The target is a DUF424 domain-containing protein from an archaeon of the group Candidatus Woesearchaeota. Its site is built mostly from beta strands, with a short loop and the start of a helix alongside, and mixes nonpolar side chains with charged and polar ones.

Target sequence: MRLTKKELPGKRLLVTAIDAALAGRSFEEDDKVLDFSAGFFAGADATPDEIIAAVKLAHHAIVAGEKTIALVEEKIGLSSVKKIDGIPYAILVEA

The binder is a nanobody, numbered sequentially along its chain instead of by an antibody scheme.

Starting sequence: DVQLVESGGGLVQPGGSLRLSCAASGRTISSYGMGWFRQAPGKAREFVVAINWYGETHDAVSLEGRFTISRDNAKNTVYLQINSLRPEDTAVYYCASGDISFDPDGAAVRVLEYWGQGTLVTVSS

Every structure and outcome here comes from a computational model, so the effects are plausible but have not been measured. Each step edits the incumbent, the best design so far.

## Step 1: Y32I, V111W, Y114Q

Together, Y32I in CDR1 and V111W and Y114Q in CDR3 greatly reduce predicted binding. In the incumbent, Y32 rests on target I91 and V93, V111 nestles among L34, I62, Y89 and I91, and Y114 hydrogen-bonds to K82. The variant cannot be placed reliably on the target. Tryptophan may be too bulky, but the three effects cannot be separated.

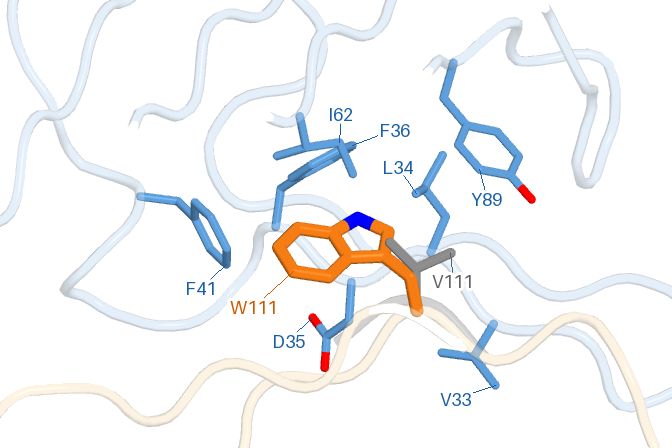
V111W near target L34, I62 and Y89, with the old side chain gray, the new one orange and target residues blue. These views use one predicted model apiece and draw its polar contacts as dashes; the text counts only contacts that most of the models share.

## Step 2: V111A

V111A leaves predicted binding essentially unchanged. Alanine only grazes target V33, L34, I62 and I91, while binder R110 gains contact with target L14 and a hydrogen bond to the V15 backbone, perhaps offsetting the lost packing. Valine stays.

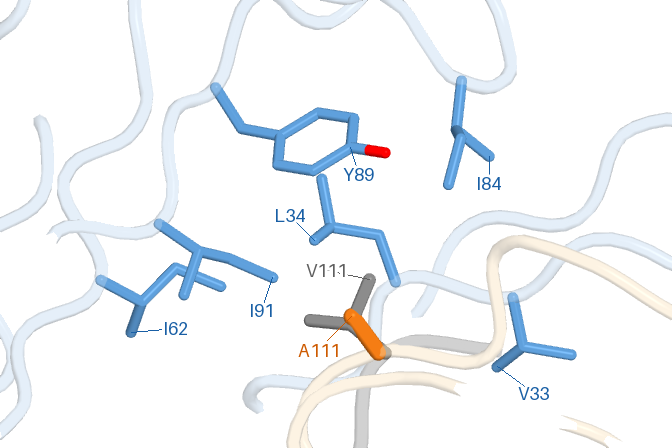
V111A with target L34, I62, Y89 and I91.

## Step 3: E113H

With E113H in CDR3, predicted binding falls sharply. The glutamate forms a salt bridge with target K82 and both hydrogen-bonds to and lies against Y89. With histidine, the model finds no dependable pose. A mostly neutral ring cannot supply the negative charge, which suggests that this pairing anchors the loop.

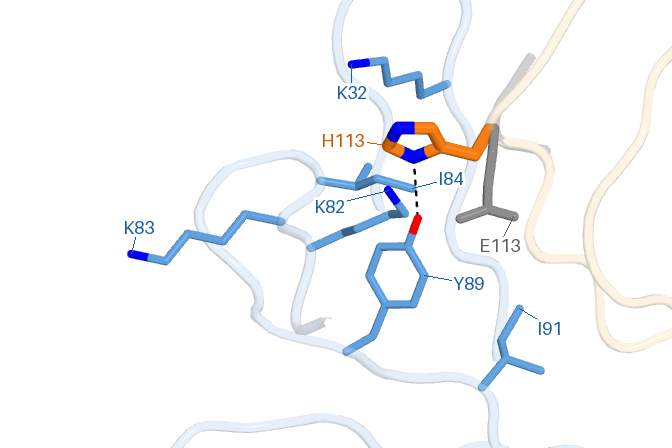
E113H beside target K82 and Y89.

## Step 4: P104V

P104V in CDR3 makes no real difference to predicted binding. Neither side chain keeps a consistent contact with the target, and proline stays.

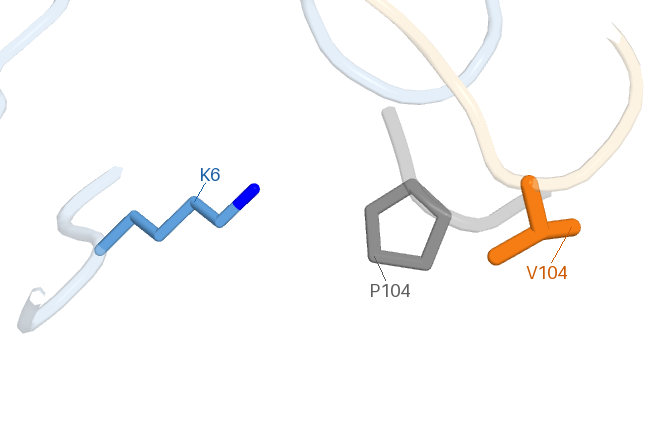
P104V with target K6.

## Step 5: Y32E

Y32E reduces predicted binding by a wide margin. Tyrosine covers target I91 and V93, whereas glutamate has no lasting contact, and binder S31 also lets go of V93. This nonpolar patch probably suits a broad ring and offers a charge nothing to pair with.

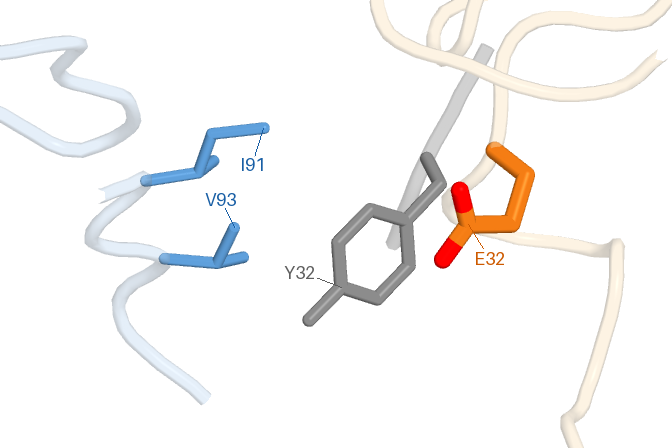
Y32E opposite target I91 and V93.

## Step 6: V109M, R110Y, E113I

The CDR3 edits V109M, R110Y and E113I bring a large drop in predicted binding. Beforehand, V109 brushes target D35, R110 pairs with D35 backbone to backbone, and E113 holds K82 and Y89. Afterward, the pose is uncertain. Losing the glutamate is a plausible cause given step 3, though the other edits may contribute.

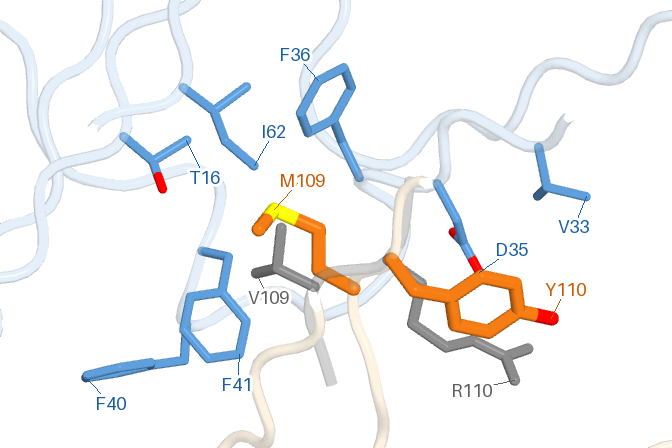
R110Y and V109M near target D35, F41 and I62.

## Step 7: V111I

V111I improves predicted binding and becomes the incumbent. Isoleucine touches the same target residues as valine, L34, I62, Y89 and I91, and binder D99 gains contact with I62. The extra carbon probably fills the hollow a little better. Since alanine is tolerated, snug filling looks like a bonus more than a requirement.

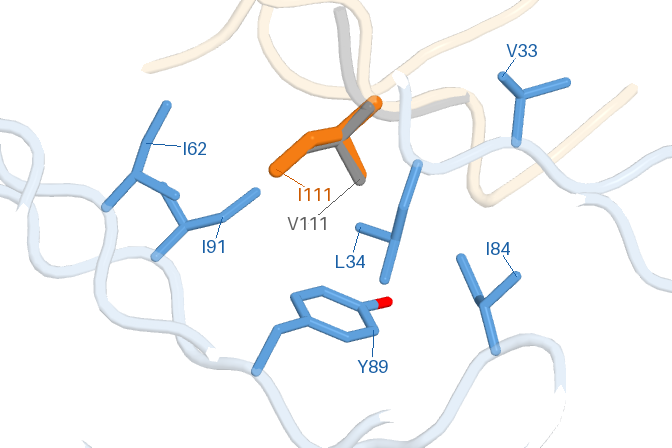
V111I among target L34, I62, Y89 and I91.

## Step 8: F102L

Predicted binding holds about level with F102L in CDR3. In the incumbent, phenylalanine only skims target K6. Leucine has a backbone hydrogen bond to K6, which needs no particular side chain. The ring seems to add little, but the edit is not kept.

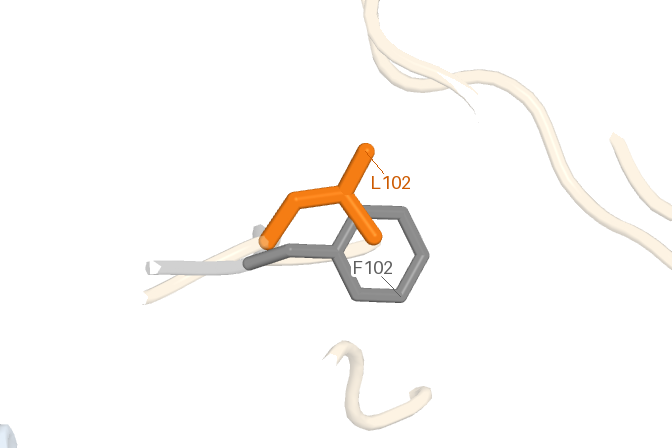
F102L, with no target residue near enough to draw.

## Step 9: S31V, D99Y, D103V

Combining S31V in CDR1 with D99Y and D103V in CDR3 leaves predicted binding much reduced. Position 31 loosens its contact with target V93. Tyrosine at 99 spreads over L14, H60, I62 and I91 but lacks the aspartate's hydrogen bond to H60. Position 103 trades a salt bridge with K6 for contact with F40.

Binder W53, Y54 and A107 gain contacts, but Y32 leaves target I91 and V93, and Y114 releases K82. The new packing apparently cannot repay these losses, though no single edit can be blamed.

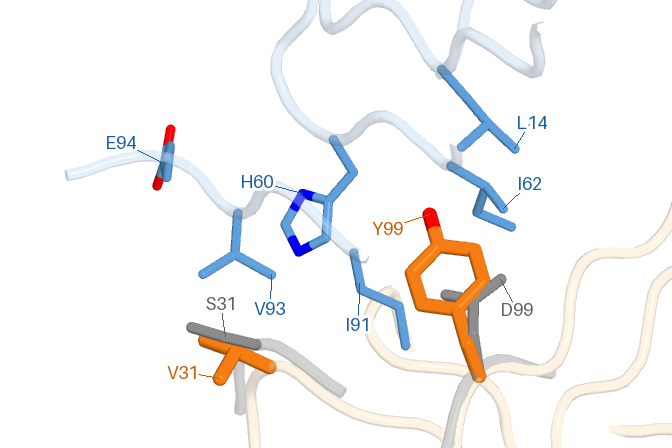
D99Y and S31V near target L14, H60, I62, I91 and V93.

## Step 10: Y54F, L112F, E113D

Y54F in CDR2, with L112F and E113D in CDR3, cuts predicted binding steeply. In the incumbent, Y54 leans on target L8, L112 lies against V33 and pairs with its backbone, and E113 reaches K82 and Y89. The variant yields no trustworthy pose, so it is unclear whether the missing hydroxyl, the added ring or the shorter acid matters most.

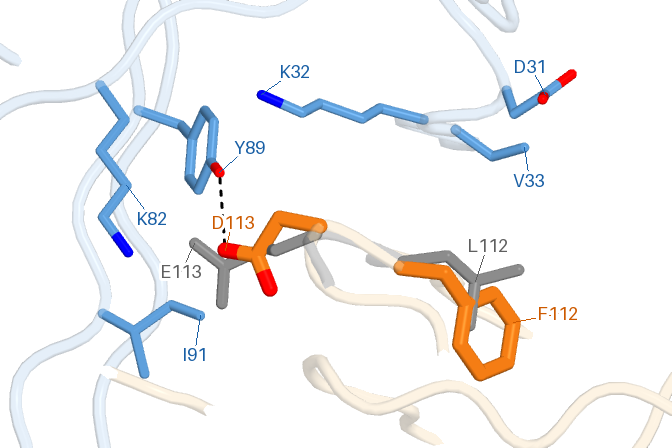
E113D and L112F near target V33, K82 and Y89.

## Step 11: P104D, V109L, L112I

Predicted binding improves with the CDR3 edits P104D, V109L and L112I, and all three carry forward. Isoleucine at 112 preserves the packing and backbone pairing with target V33. Position 104 remains out of regular contact, and 109 gives up the contacts valine had by now made with F41 and I62. Binder D99 gains target I91 and R110 settles against D35, while I111 loses Y89.

These shifts do not clearly explain the gain. Beta-branched isoleucine favors strand geometry and might steady the pairing, but its effect is not isolated.

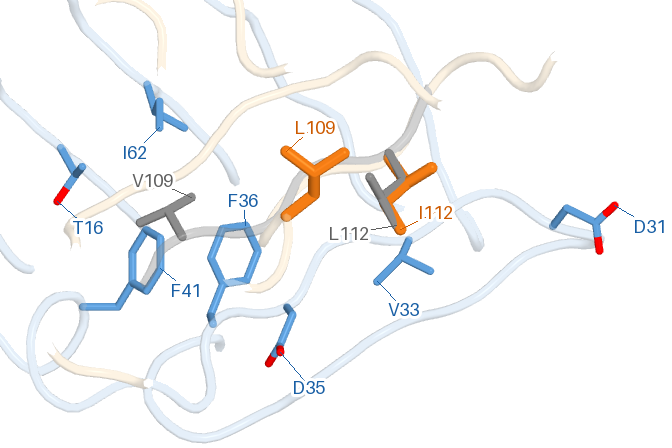
L112I and V109L near target V33, D35, F41 and I62.

## Step 12: D99V

D99V reduces predicted binding. Valine still touches target I62 and I91 but loses the packing and hydrogen bond to H60. Binder I111 also loses I91, while Y54 gains P9. Tyrosine at 99 lacked the same bond, so a polar partner for H60 seems valuable even in these greasy surroundings.

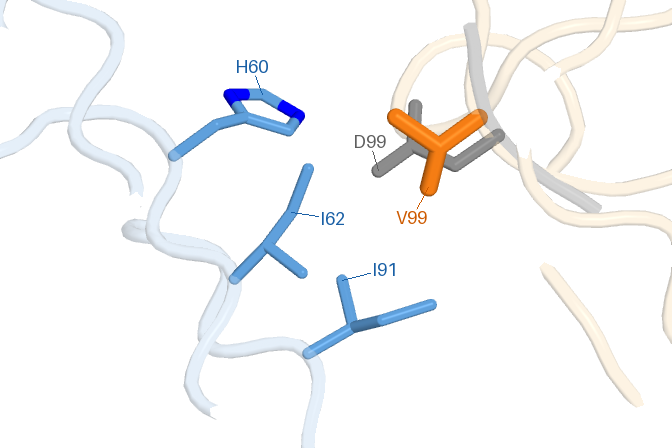
D99V with target H60, I62 and I91.

## Step 13: Y32N

A large reduction in predicted binding follows Y32N. Asparagine fails to hold target I91 and V93. Binder I111 regains Y89, but S31 loses V93, framework R45 loses its salt bridge to D31, and Y114 loses its bond to K82. Asparagine is neutral, so the problem it shares with glutamate is probably the missing ring surface more than charge.

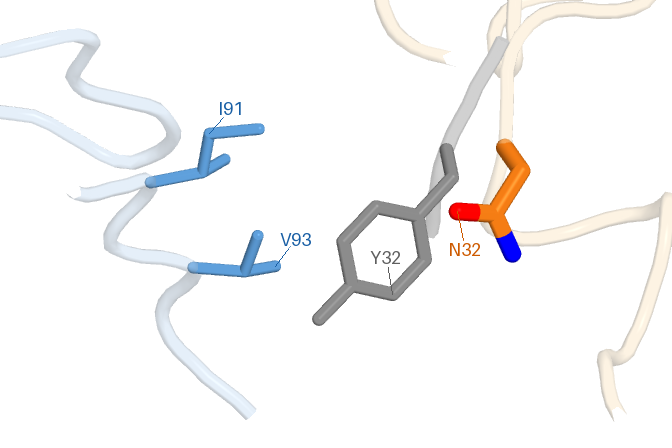
Y32N opposite target I91 and V93.

## Step 14: R27L, W53F, F102T

R27L in CDR1, W53F in CDR2 and F102T in CDR3 together improve predicted binding, giving a new incumbent. Leucine makes no stable contact but removes a positive charge near target K82, which may ease repulsion. F53 keeps tryptophan's contacts with L8, L14 and H60, dropping R12. Position 102 shifts from A38 to F40.

Binder D104 now hydrogen-bonds to the target's G39 backbone, a natural role for an acid at the start of a helix. The gain belongs to the three edits jointly, and comes despite I111 losing I91 and Y114 losing K82.

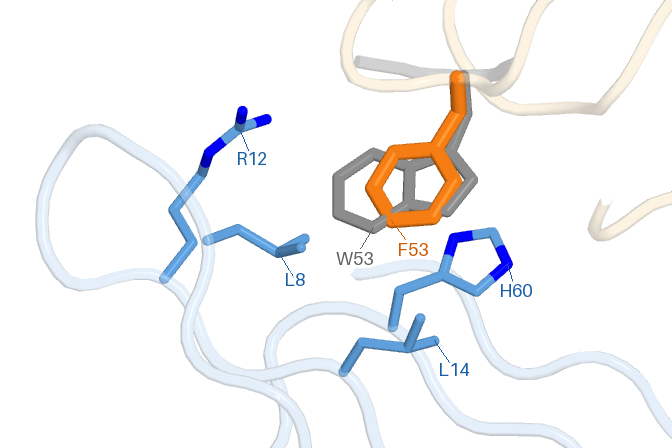
W53F with target L8, R12, L14 and H60.

## Step 15: S31F, I100W, D104V

S31F in CDR1, plus I100W and D104V in CDR3, lowers predicted binding substantially. F31 keeps target V93 and adds A95. However, tryptophan loses isoleucine's hold on L14, F40 and I62, and valine loses aspartate's contact with A38 and its bonds to the G39 and F40 backbone. Binder F53 also leaves L14, though Y54 and I111 gain contacts. The two CDR3 losses are the likeliest causes, but neither is tested alone.

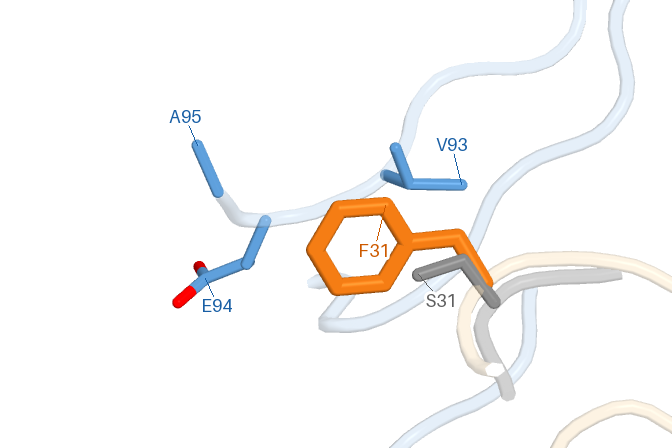
S31F beside target V93, E94 and A95.

## Step 16: Y54F, S101L, E113D

With Y54F, the CDR3 edit S101L and E113D, predicted binding is heavily reduced. F54 adds target P9 and R12 to L8, and L101 reaches L14 where serine had no regular partner. D113 keeps the K82 salt bridge and Y89 hydrogen bond, but loses the packing on Y89 and a backbone bond to K32. Binder I111 regains Y89, while T102, D104 and R110 lose contacts with target F40, G39 and A38.

The shorter acid may pull CDR3 out of position. However, E113D and Y54F appear together both here and in step 10, so their effects remain entangled.

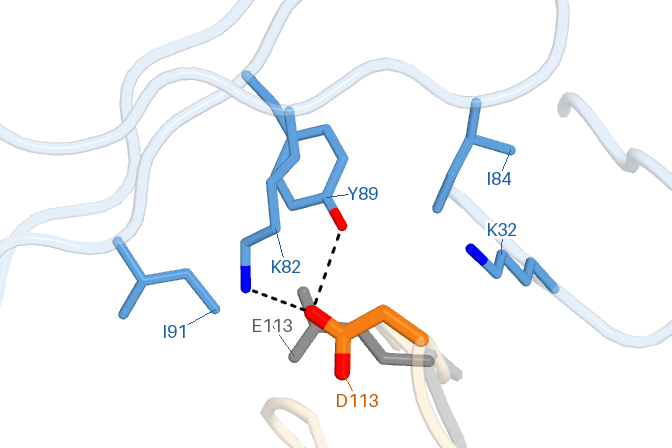
E113D with target K32, K82 and Y89.

## What the target wants

The best design comes from step 14 and carries R27L, W53F, F102T, P104D, V109L, V111I and L112I. Its predicted binding is far better than the starting design's, and its interface is modelled with confidence.

Final sequence: DVQLVESGGGLVQPGGSLRLSCAASGLTISSYGMGWFRQAPGKAREFVVAINFYGETHDAVSLEGRFTISRDNAKNTVYLQINSLRPEDTAVYYCASGDISTDDDGAALRIIEYWGQGTLVTVSS

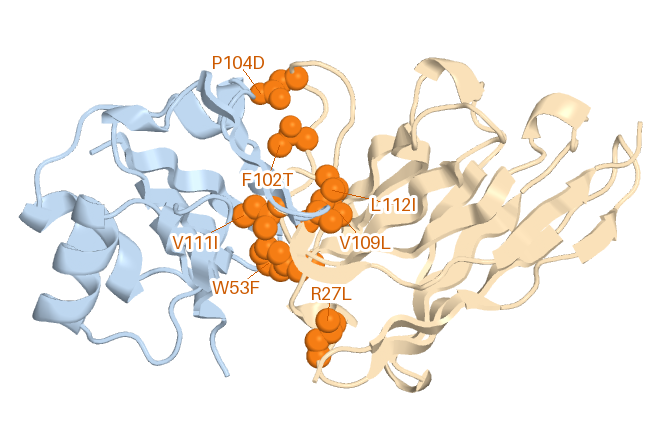
The final complex, with the target pale blue, the binder pale orange and side chains that differ from the start as orange spheres.

The predictions favor a CDR3 that pairs with a target strand, with binder R110 and I112 bonded to the backbone of D35 and V33, and framework W115 against D31. Single edits give the clearest support to four binder positions: tyrosine at 32 over target I91 and V93, aspartate at 99 for H60, isoleucine at 111 against L34 and I62, and glutamate at 113 for K82 and Y89.

With less certainty, since the evidence comes from combined edits, they favor aromatic rings at 53 and 54 near target L8, a medium-sized aliphatic side chain at 100, aspartate at 104 facing the G39 and F40 backbone, and no positive charge at 27. Position 102 looks permissive.

The predictions argue against smaller polar residues at 32, a nonpolar residue at 99 and replacing the glutamate at 113. They also counsel caution with bulky rings at 100, 111 and 112, which appear only in combinations with much weaker predicted binding.